# Nanobody variants against ribosomal protein uL23

The target was large ribosomal subunit protein uL23 from Methanococcus maripaludis.

Target sequence: MDAFDVIKTPIVSEKTMKLIEEENRLVFYVERKATKADVRAAIKELFDAEVADINTSITPKGKKKAYITLKDEYNAGEVAASLGIY

Starting nanobody, numbered sequentially rather than by an antibody scheme: QVQLQESGGGLVQAGGSLRLSCAASGKIIRKYAMGWYRQAPGKEREFVAAISKSGNTKYADSVKGRFTISRDNAKNTVYLQMNSLKPEDTAVYYCAAVNALNFDDVGYWGQGTQVTVSS

The predicted pose of the binder on its target:
Amino acid sequence: MDAFDVIKTPIVSEKTMKLIEEENRLVFYVERKATKADVRAAIKELFDAEVADINTSITPKGKKKAYITLKDEYNAGEVAASLGIY
Amino acid sequence: QVQLQESGGGLVQAGGSLRLSCAASGKIIRKYAMGWYRQAPGKEREFVAAISKSGNTKYADSVKGRFTISRDNAKNTVYLQMNSLKPEDTAVYYCAAVNALNFDDVGYWGQGTQVTVSS
Repeated sequence: MDAFDVIKTPIVSEKTMKLIEEENRLVFYVERKATKADVRAAIKELFDAEVADINTSITPKGKKKAYITLKDEYNAGEVAASLGIY
Repeated sequence: QVQLQESGGGLVQAGGSLRLSCAASGKIIRKYAMGWYRQAPGKEREFVAAISKSGNTKYADSVKGRFTISRDNAKNTVYLQMNSLKPEDTAVYYCAAVNALNFDDVGYWGQGTQVTVSS
């Protein structure tokens, strides 16, 4: 699956900003059919970052959310800054 | 300061080729996806091609198979190889640092370089 089609939009809130700062974790809506392996590959291809852990869930509207913890060598805040969420 | 600077534009006959270059600051090229956009007279600026930090590419349908975007991170440079050029490709071409998840969200623009394709 094309990496540009896997990761949809960042989820921005006070809660997700805290996850970035305290847990090195980003939260995105992702393609509904994307697997965790697809998400891991897309993070590497788009942001040149390695993933430590991924959790996914489906919202009531049927969108897939991915909670993506980066390995300690990588900075979720830096990725977030490139996406305009600071 | 100038953060993105295009070069390589010019006049070329239809069917010909040109290679555009974009010199970027290291901070920009390490942080953003990079892209090329173009604006023909009287038209809106449109997406041409993008390349992620790791080299994954995406193209507008109108240029797919004819244009190739690439990057040289050691030289902080992004390229657009344009082959089989058509008069319809005539435009000012802009290098851009772009949000990898939304190509309409451009953080920095270059000054532009003119490409003119004659019949």

Every structure and binding outcome here came from computation, not from experiment.

## Y32->R, S52->M, L101->W

One residue changed in each CDR of the starting nanobody, which had no reliable pose from which to read contacts. The change hurt predicted binding. The variant could not be placed reliably either, leaving the loss unexplained.

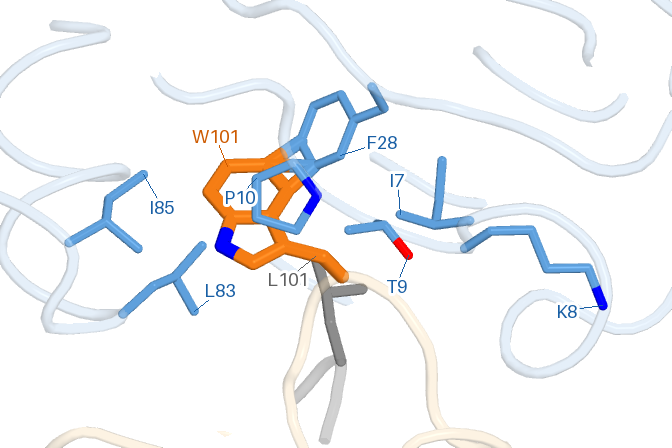
L101->W is shown near target I7, P10, F28 and L83, with the old side chain gray, the new one orange and target residues blue. These views use one predicted model apiece and draw its polar contacts as dashes; a bond that most other predictions lack is treated as absent in the text.

## T57->F, N99->H, A100->I

These mutations enlarged one CDR2 and two CDR3 side chains whose contacts were unknown. In this binder, they reduced predicted binding. The pose remained uncertain and offered no structural reason.

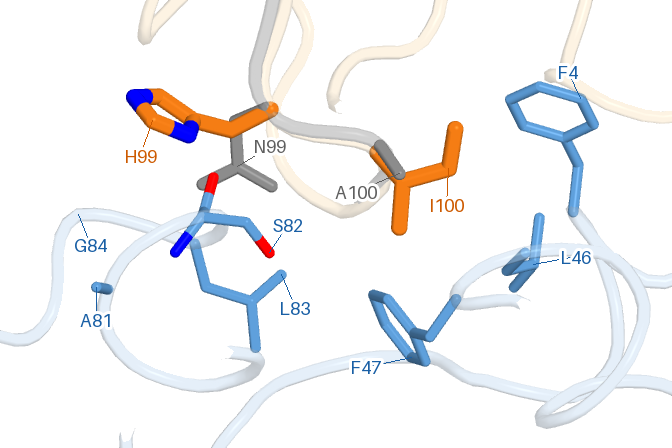
A100->I and N99->H are shown with target F4, F47, S82 and L83.

## F103->I

An aromatic CDR3 residue with no established contacts became a branched aliphatic one. The model suggested that F103->I left affinity lower than before. The ring may have been useful, but there was no dependable pose to show how.

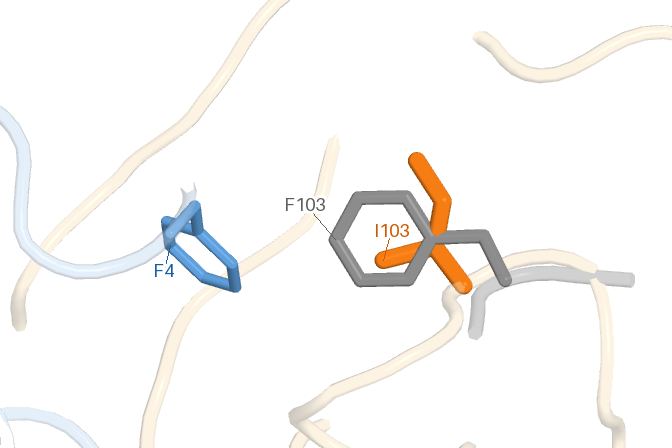
F103->I is shown beside target F4.

## Y32->M, N56->Y, L101->I

CDR1 lost a ring, CDR2 gained one and a CDR3 leucine became its isomer, all at positions without known contacts. Here the mutations lowered predicted binding. No clear pose emerged, and the starting design remained the parent.

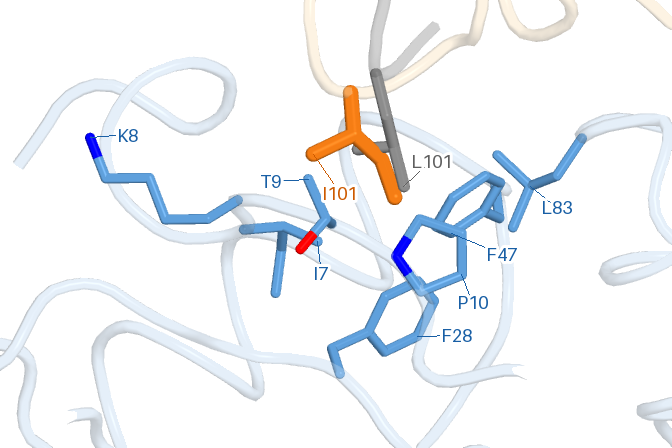
L101->I is shown with target I7, F28, F47 and L83.

## K31->N, S54->G, K58->R

CDR1 lost a positive charge, while CDR2 lost a serine side chain and exchanged lysine for arginine. The old contacts were undefined. For this variant, the interface was predicted to bind far better, and it became the parent.

A clear pose appeared. Binder N31 rested against target E78 and V79, and G54 made a backbone-to-backbone hydrogen bond with target E45. Binder R58 formed salt bridges with target D2 and D5 and lay against F4. Glycine may have let CDR2 fit closely against the target helix, though no mutation was tested alone.

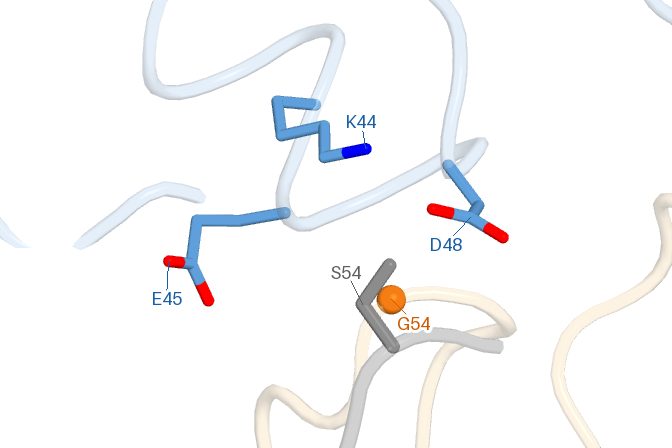
S54->G is shown with target K44, E45 and D48.

## S52->M, G54->R, N56->D

In the parent's CDR2, S52 touched target F4 and L46 and, like G54, hydrogen-bonded to the target E45 backbone. Binder N56 bonded to target D2 and touched F4. The change hurt predicted binding badly.

Binder R54 gained a salt bridge to target D48 but sat near K44, while binder D56 lay near the acidic target D2 and E45. Binder K53 lost its backbone bond to target L46. Charge repulsion and a displaced loop probably outweighed the gains.

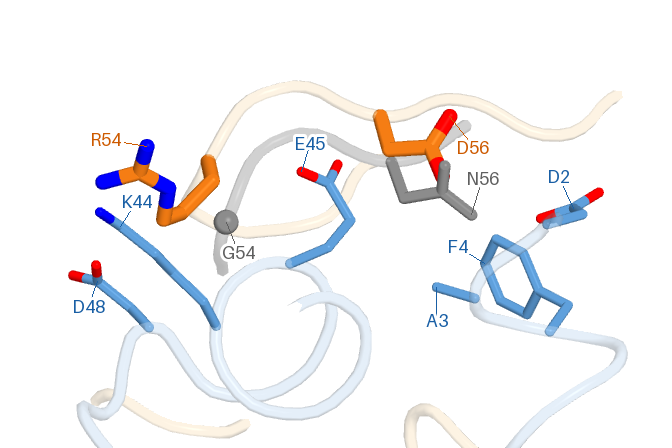
G54->R and N56->D are shown with target D2, K44, E45 and D48.

## Y32->A, D105->N

Binder Y32 in CDR1 hydrogen-bonded to the target A81 backbone and leaned on S82, while D105 in CDR3 only grazed target L83. In this binder, the pair reduced predicted binding. A32 scarcely reached target S82, and N105 made no lasting contact. Losing the tyrosine seemed the likelier cause, although it was not isolated.

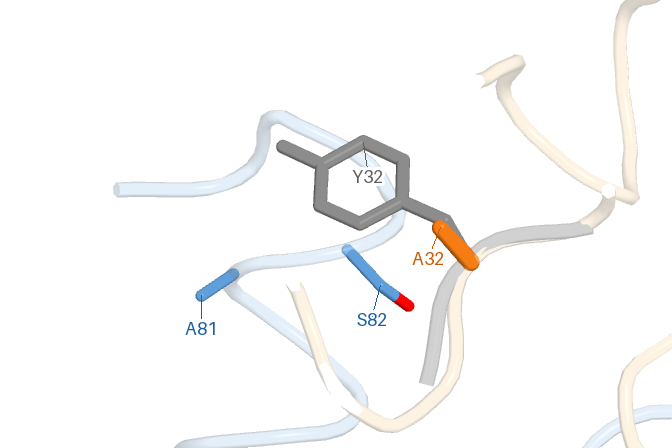
Y32->A is shown with target A81 and S82.

## Y32->Q, N56->D, N99->F

All three binder residues made hydrogen bonds: Y32 to the target A81 backbone, N56 to target D2, and N99 in CDR3 to the target L83 backbone. The model suggested that the mutations left affinity far lower than before. The complex lost its defined pose, perhaps because polar anchors in all three loops were disturbed together.

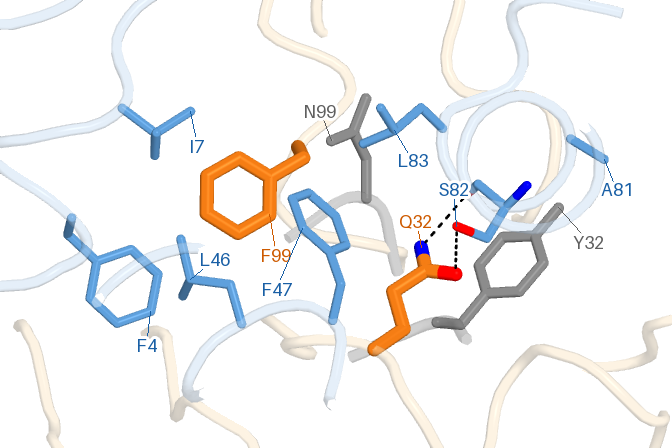
N99->F and Y32->Q are shown with target F47, A81, S82 and L83.

## N31->T, R58->Y, F103->W

Binder N31 touched target E78 and V79, R58 paired with target D2 and D5, and F103 lay against target F4. Here the mutations sharply lowered predicted binding. No reliable pose remained. Tyrosine could not have kept the salt bridges, but the other mutations may also have contributed.

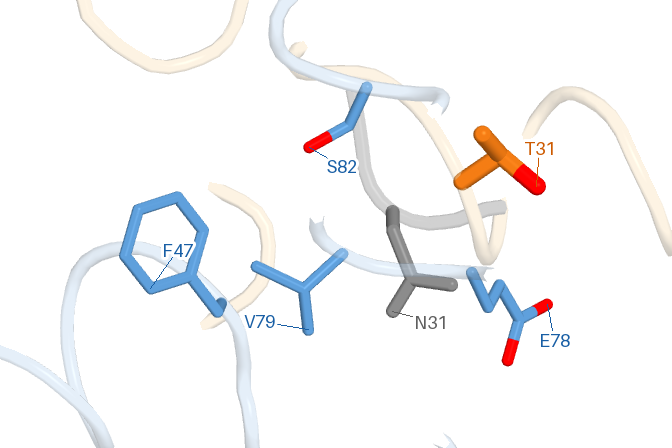
N31->T is shown with target F47, E78, V79 and S82.

## R30->S, G54->S, N56->S

Binder R30 in CDR1 formed a salt bridge with target E78, while G54 and N56 hydrogen-bonded to target E45 and D2, respectively. For this variant, the interface was predicted to bind far worse.

S30 had no stable contact. S54 bonded to the target backbone at K44 and E45, and S56 bonded to target E45 instead of D2. These bonds apparently did not make up for the lost salt bridge or glycine's conformational freedom.

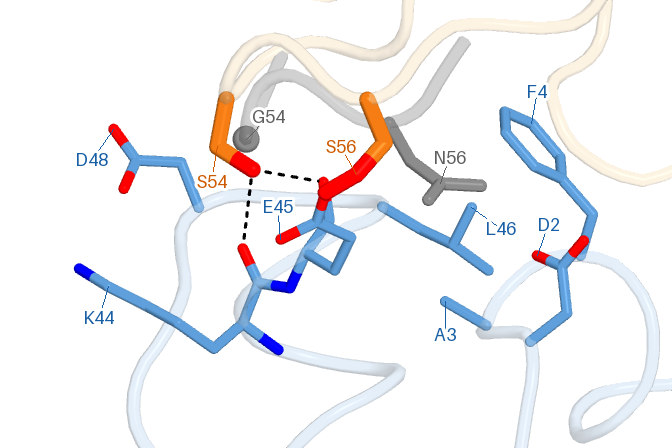
G54->S and N56->S are shown with target D2, F4, K44 and E45.

## R30->S, N31->H, G54->S

Binder R30 and N31 both met target E78, and G54 held the target E45 backbone. The change hurt predicted binding severely.

S30 now touched target D48, and H31 added hydrogen bonds to target F47 and S82. However, binder K53 lost its bond to target L46 and its contact with F47, suggesting that CDR2 had shifted. Both variants carrying R30->S and G54->S fared poorly, but the two effects could not be separated.

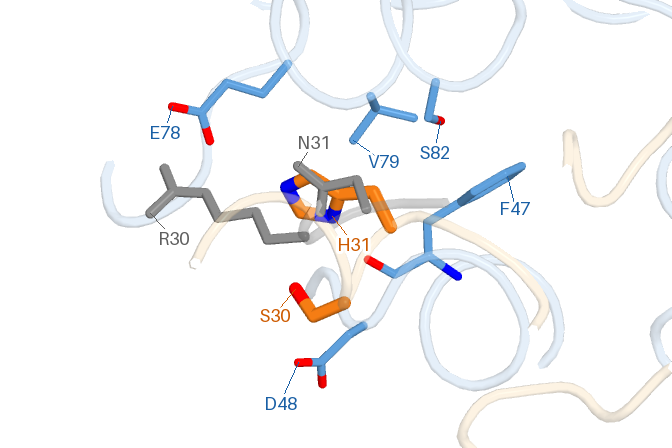
N31->H and R30->S are shown with target F47, D48, E78 and S82.

## K53->S, N99->T, A100->P

Binder K53 bonded to the target L46 backbone and lay across F47 and D48. In CDR3, N99 held target L83, and A100 brushed target F4, F47 and L83. In this binder, the mutations greatly reduced predicted binding. The pose became uncertain. Shorter side chains may have lost their reach, or proline may have distorted CDR3.

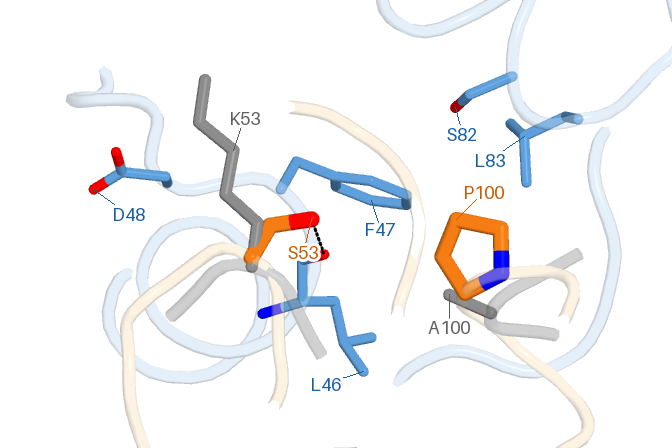
K53->S and A100->P are shown with target L46, F47, D48 and L83.

## I29->S

Binder I29 in CDR1 made no persistent contact with the target. The model suggested that I29->S left affinity higher than before, and this variant became the parent. S29 only skimmed target E78 and S82, too little to explain the gain. A small polar residue may simply have suited this edge of the interface.

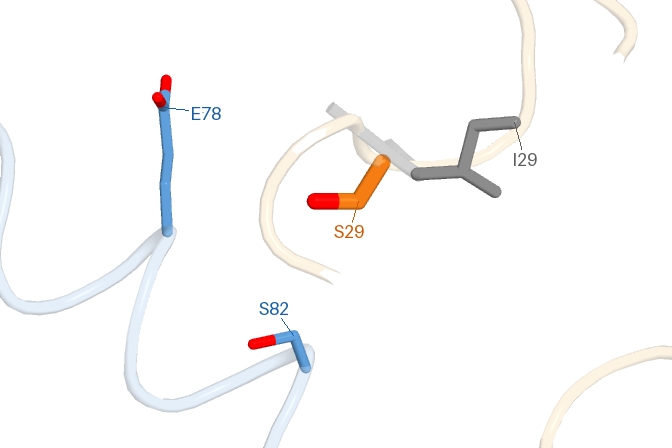
I29->S is shown with target E78 and S82.

## R58->F

Binder R58 paired with target D2 and D5 and rested on F4. Here R58->F sharply lowered predicted binding.

F58 found no stable contact, even with target F4. Elsewhere in CDR2, K53 and N56 lost their hydrogen bonds to target L46 and D2. This single mutation suggested that a long, positive side chain helped seat the whole loop.

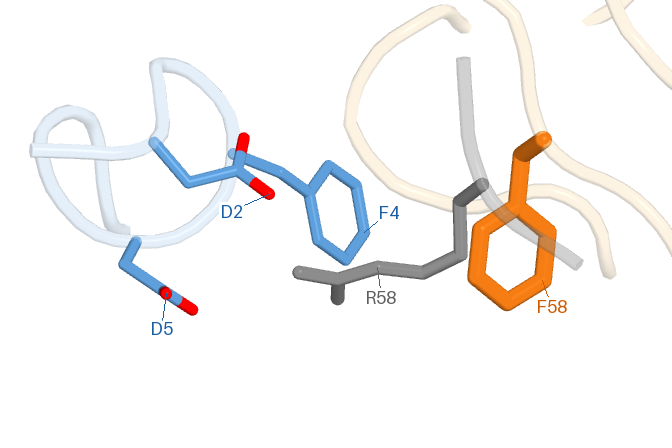
R58->F is shown with target D2, F4 and D5.

## N56->Y, R58->E

Binder N56 bonded to target D2 and touched A3, F4 and E45, while binder R58 supplied the neighbouring salt bridges. For this variant, the interface was predicted to bind worse.

E58 merely grazed target F4, whereas Y56 kept the bond to target D2 and spread over F4, E45 and L46. The lost salt bridges probably drove the decline. Tyrosine packing or new CDR3 contacts may explain why it was milder than with R58->F.

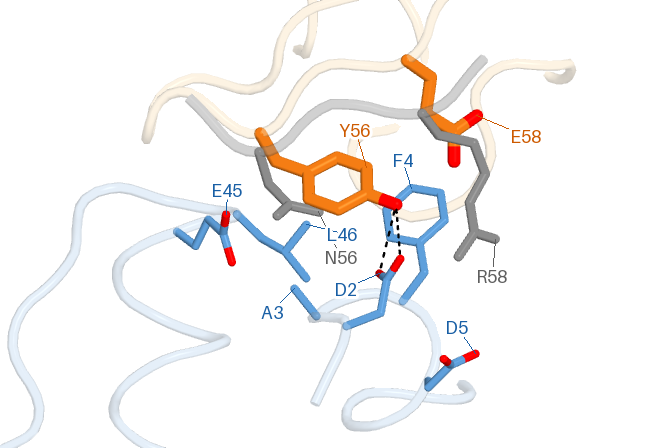
N56->Y and R58->E are shown with target D2, F4, D5 and E45.

## L101->N

Binder L101 in CDR3 nestled among target I7, F28 and L83. The L101->N change hurt predicted binding badly, and no dependable pose survived. Asparagine is close to leucine in size, so the likely cost was placing a polar amide against a hydrophobic patch.

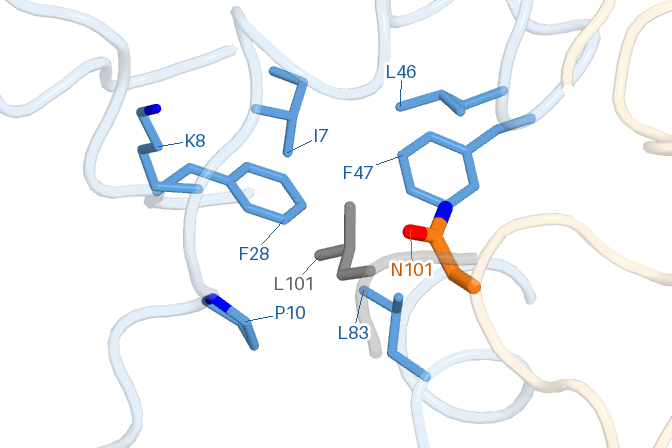
L101->N is shown with target I7, F28, F47 and L83.

## G55->Q

Binder G55 in CDR2 made only glancing contact with target E45. In this binder, G55->Q did not appreciably alter predicted binding, and the parent was kept. Q55 touched target E45 just as lightly, so its side chain probably faced solvent.

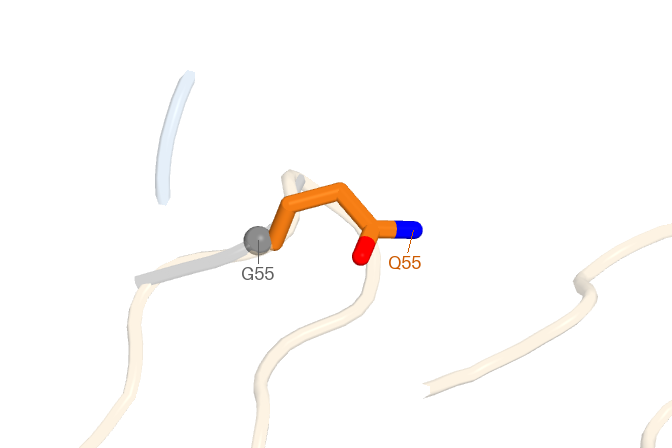
G55->Q is shown with no target residue close enough to draw.

## N56->A, R58->K

Binder N56 hydrogen-bonded to target D2, R58 paired with target D2 and D5, and both touched target F4. Here the mutations raised predicted binding, and both were carried forward.

A56 sat against target F4 and E45, while K58 kept the salt bridge to target D2 and the contact with F4. The hydrogen bond and the bridge to target D5 thus appeared dispensable. The contacts did not explain the gain, though alanine may have been cheaper to bury than asparagine.

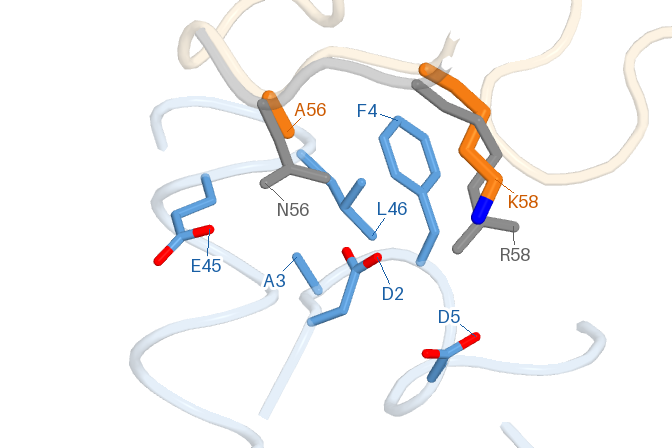
N56->A and R58->K are shown with target D2, F4, D5 and E45.

## The final design and the target's preferences

The best design carried I29->S, K31->N, S54->G and N56->A, with position 58 back at its starting lysine. It had a confidently modelled interface and was predicted to bind far better than the start.

Final sequence: QVQLQESGGGLVQAGGSLRLSCAASGKISRNYAMGWYRQAPGKEREFVAAISKGGATKYADSVKGRFTISRDNAKNTVYLQMNSLKPEDTAVYYCAAVNALNFDDVGYWGQGTQVTVSS

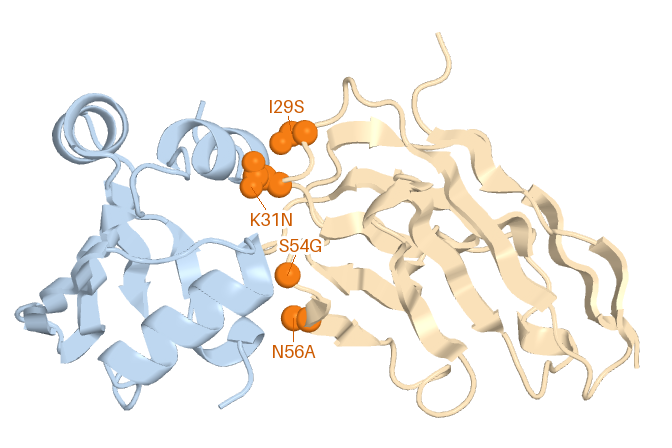
The final complex is shown with the target pale blue, the binder pale orange and side chains that differ from the start as orange spheres.

The predictions most clearly favored a positive side chain at binder position 58, beside target D2, and leucine at 101, against target I7, F28, F47 and L83. Phenylalanine at 58 and asparagine at 101 were each very costly alone. Phenylalanine at binder 103, which met target F4, was preferred to isoleucine in the starting design.

Combined mutations gave less direct support for a compact CDR2, with S52, K53 and G54 bonding to the target backbone at E45 and L46, and alanine at binder 56. They also favored keeping binder N31 against target V79, Y32 against target S82 and N99 bonded to the target L83 backbone. At the binder's margins, serine was preferred to isoleucine at 29, and glutamine was tolerated at 55. The predictions disfavored combinations that put acidic residues at binder 56 or 58, near the target's own carboxylates, or that replaced G54 with serine or arginine.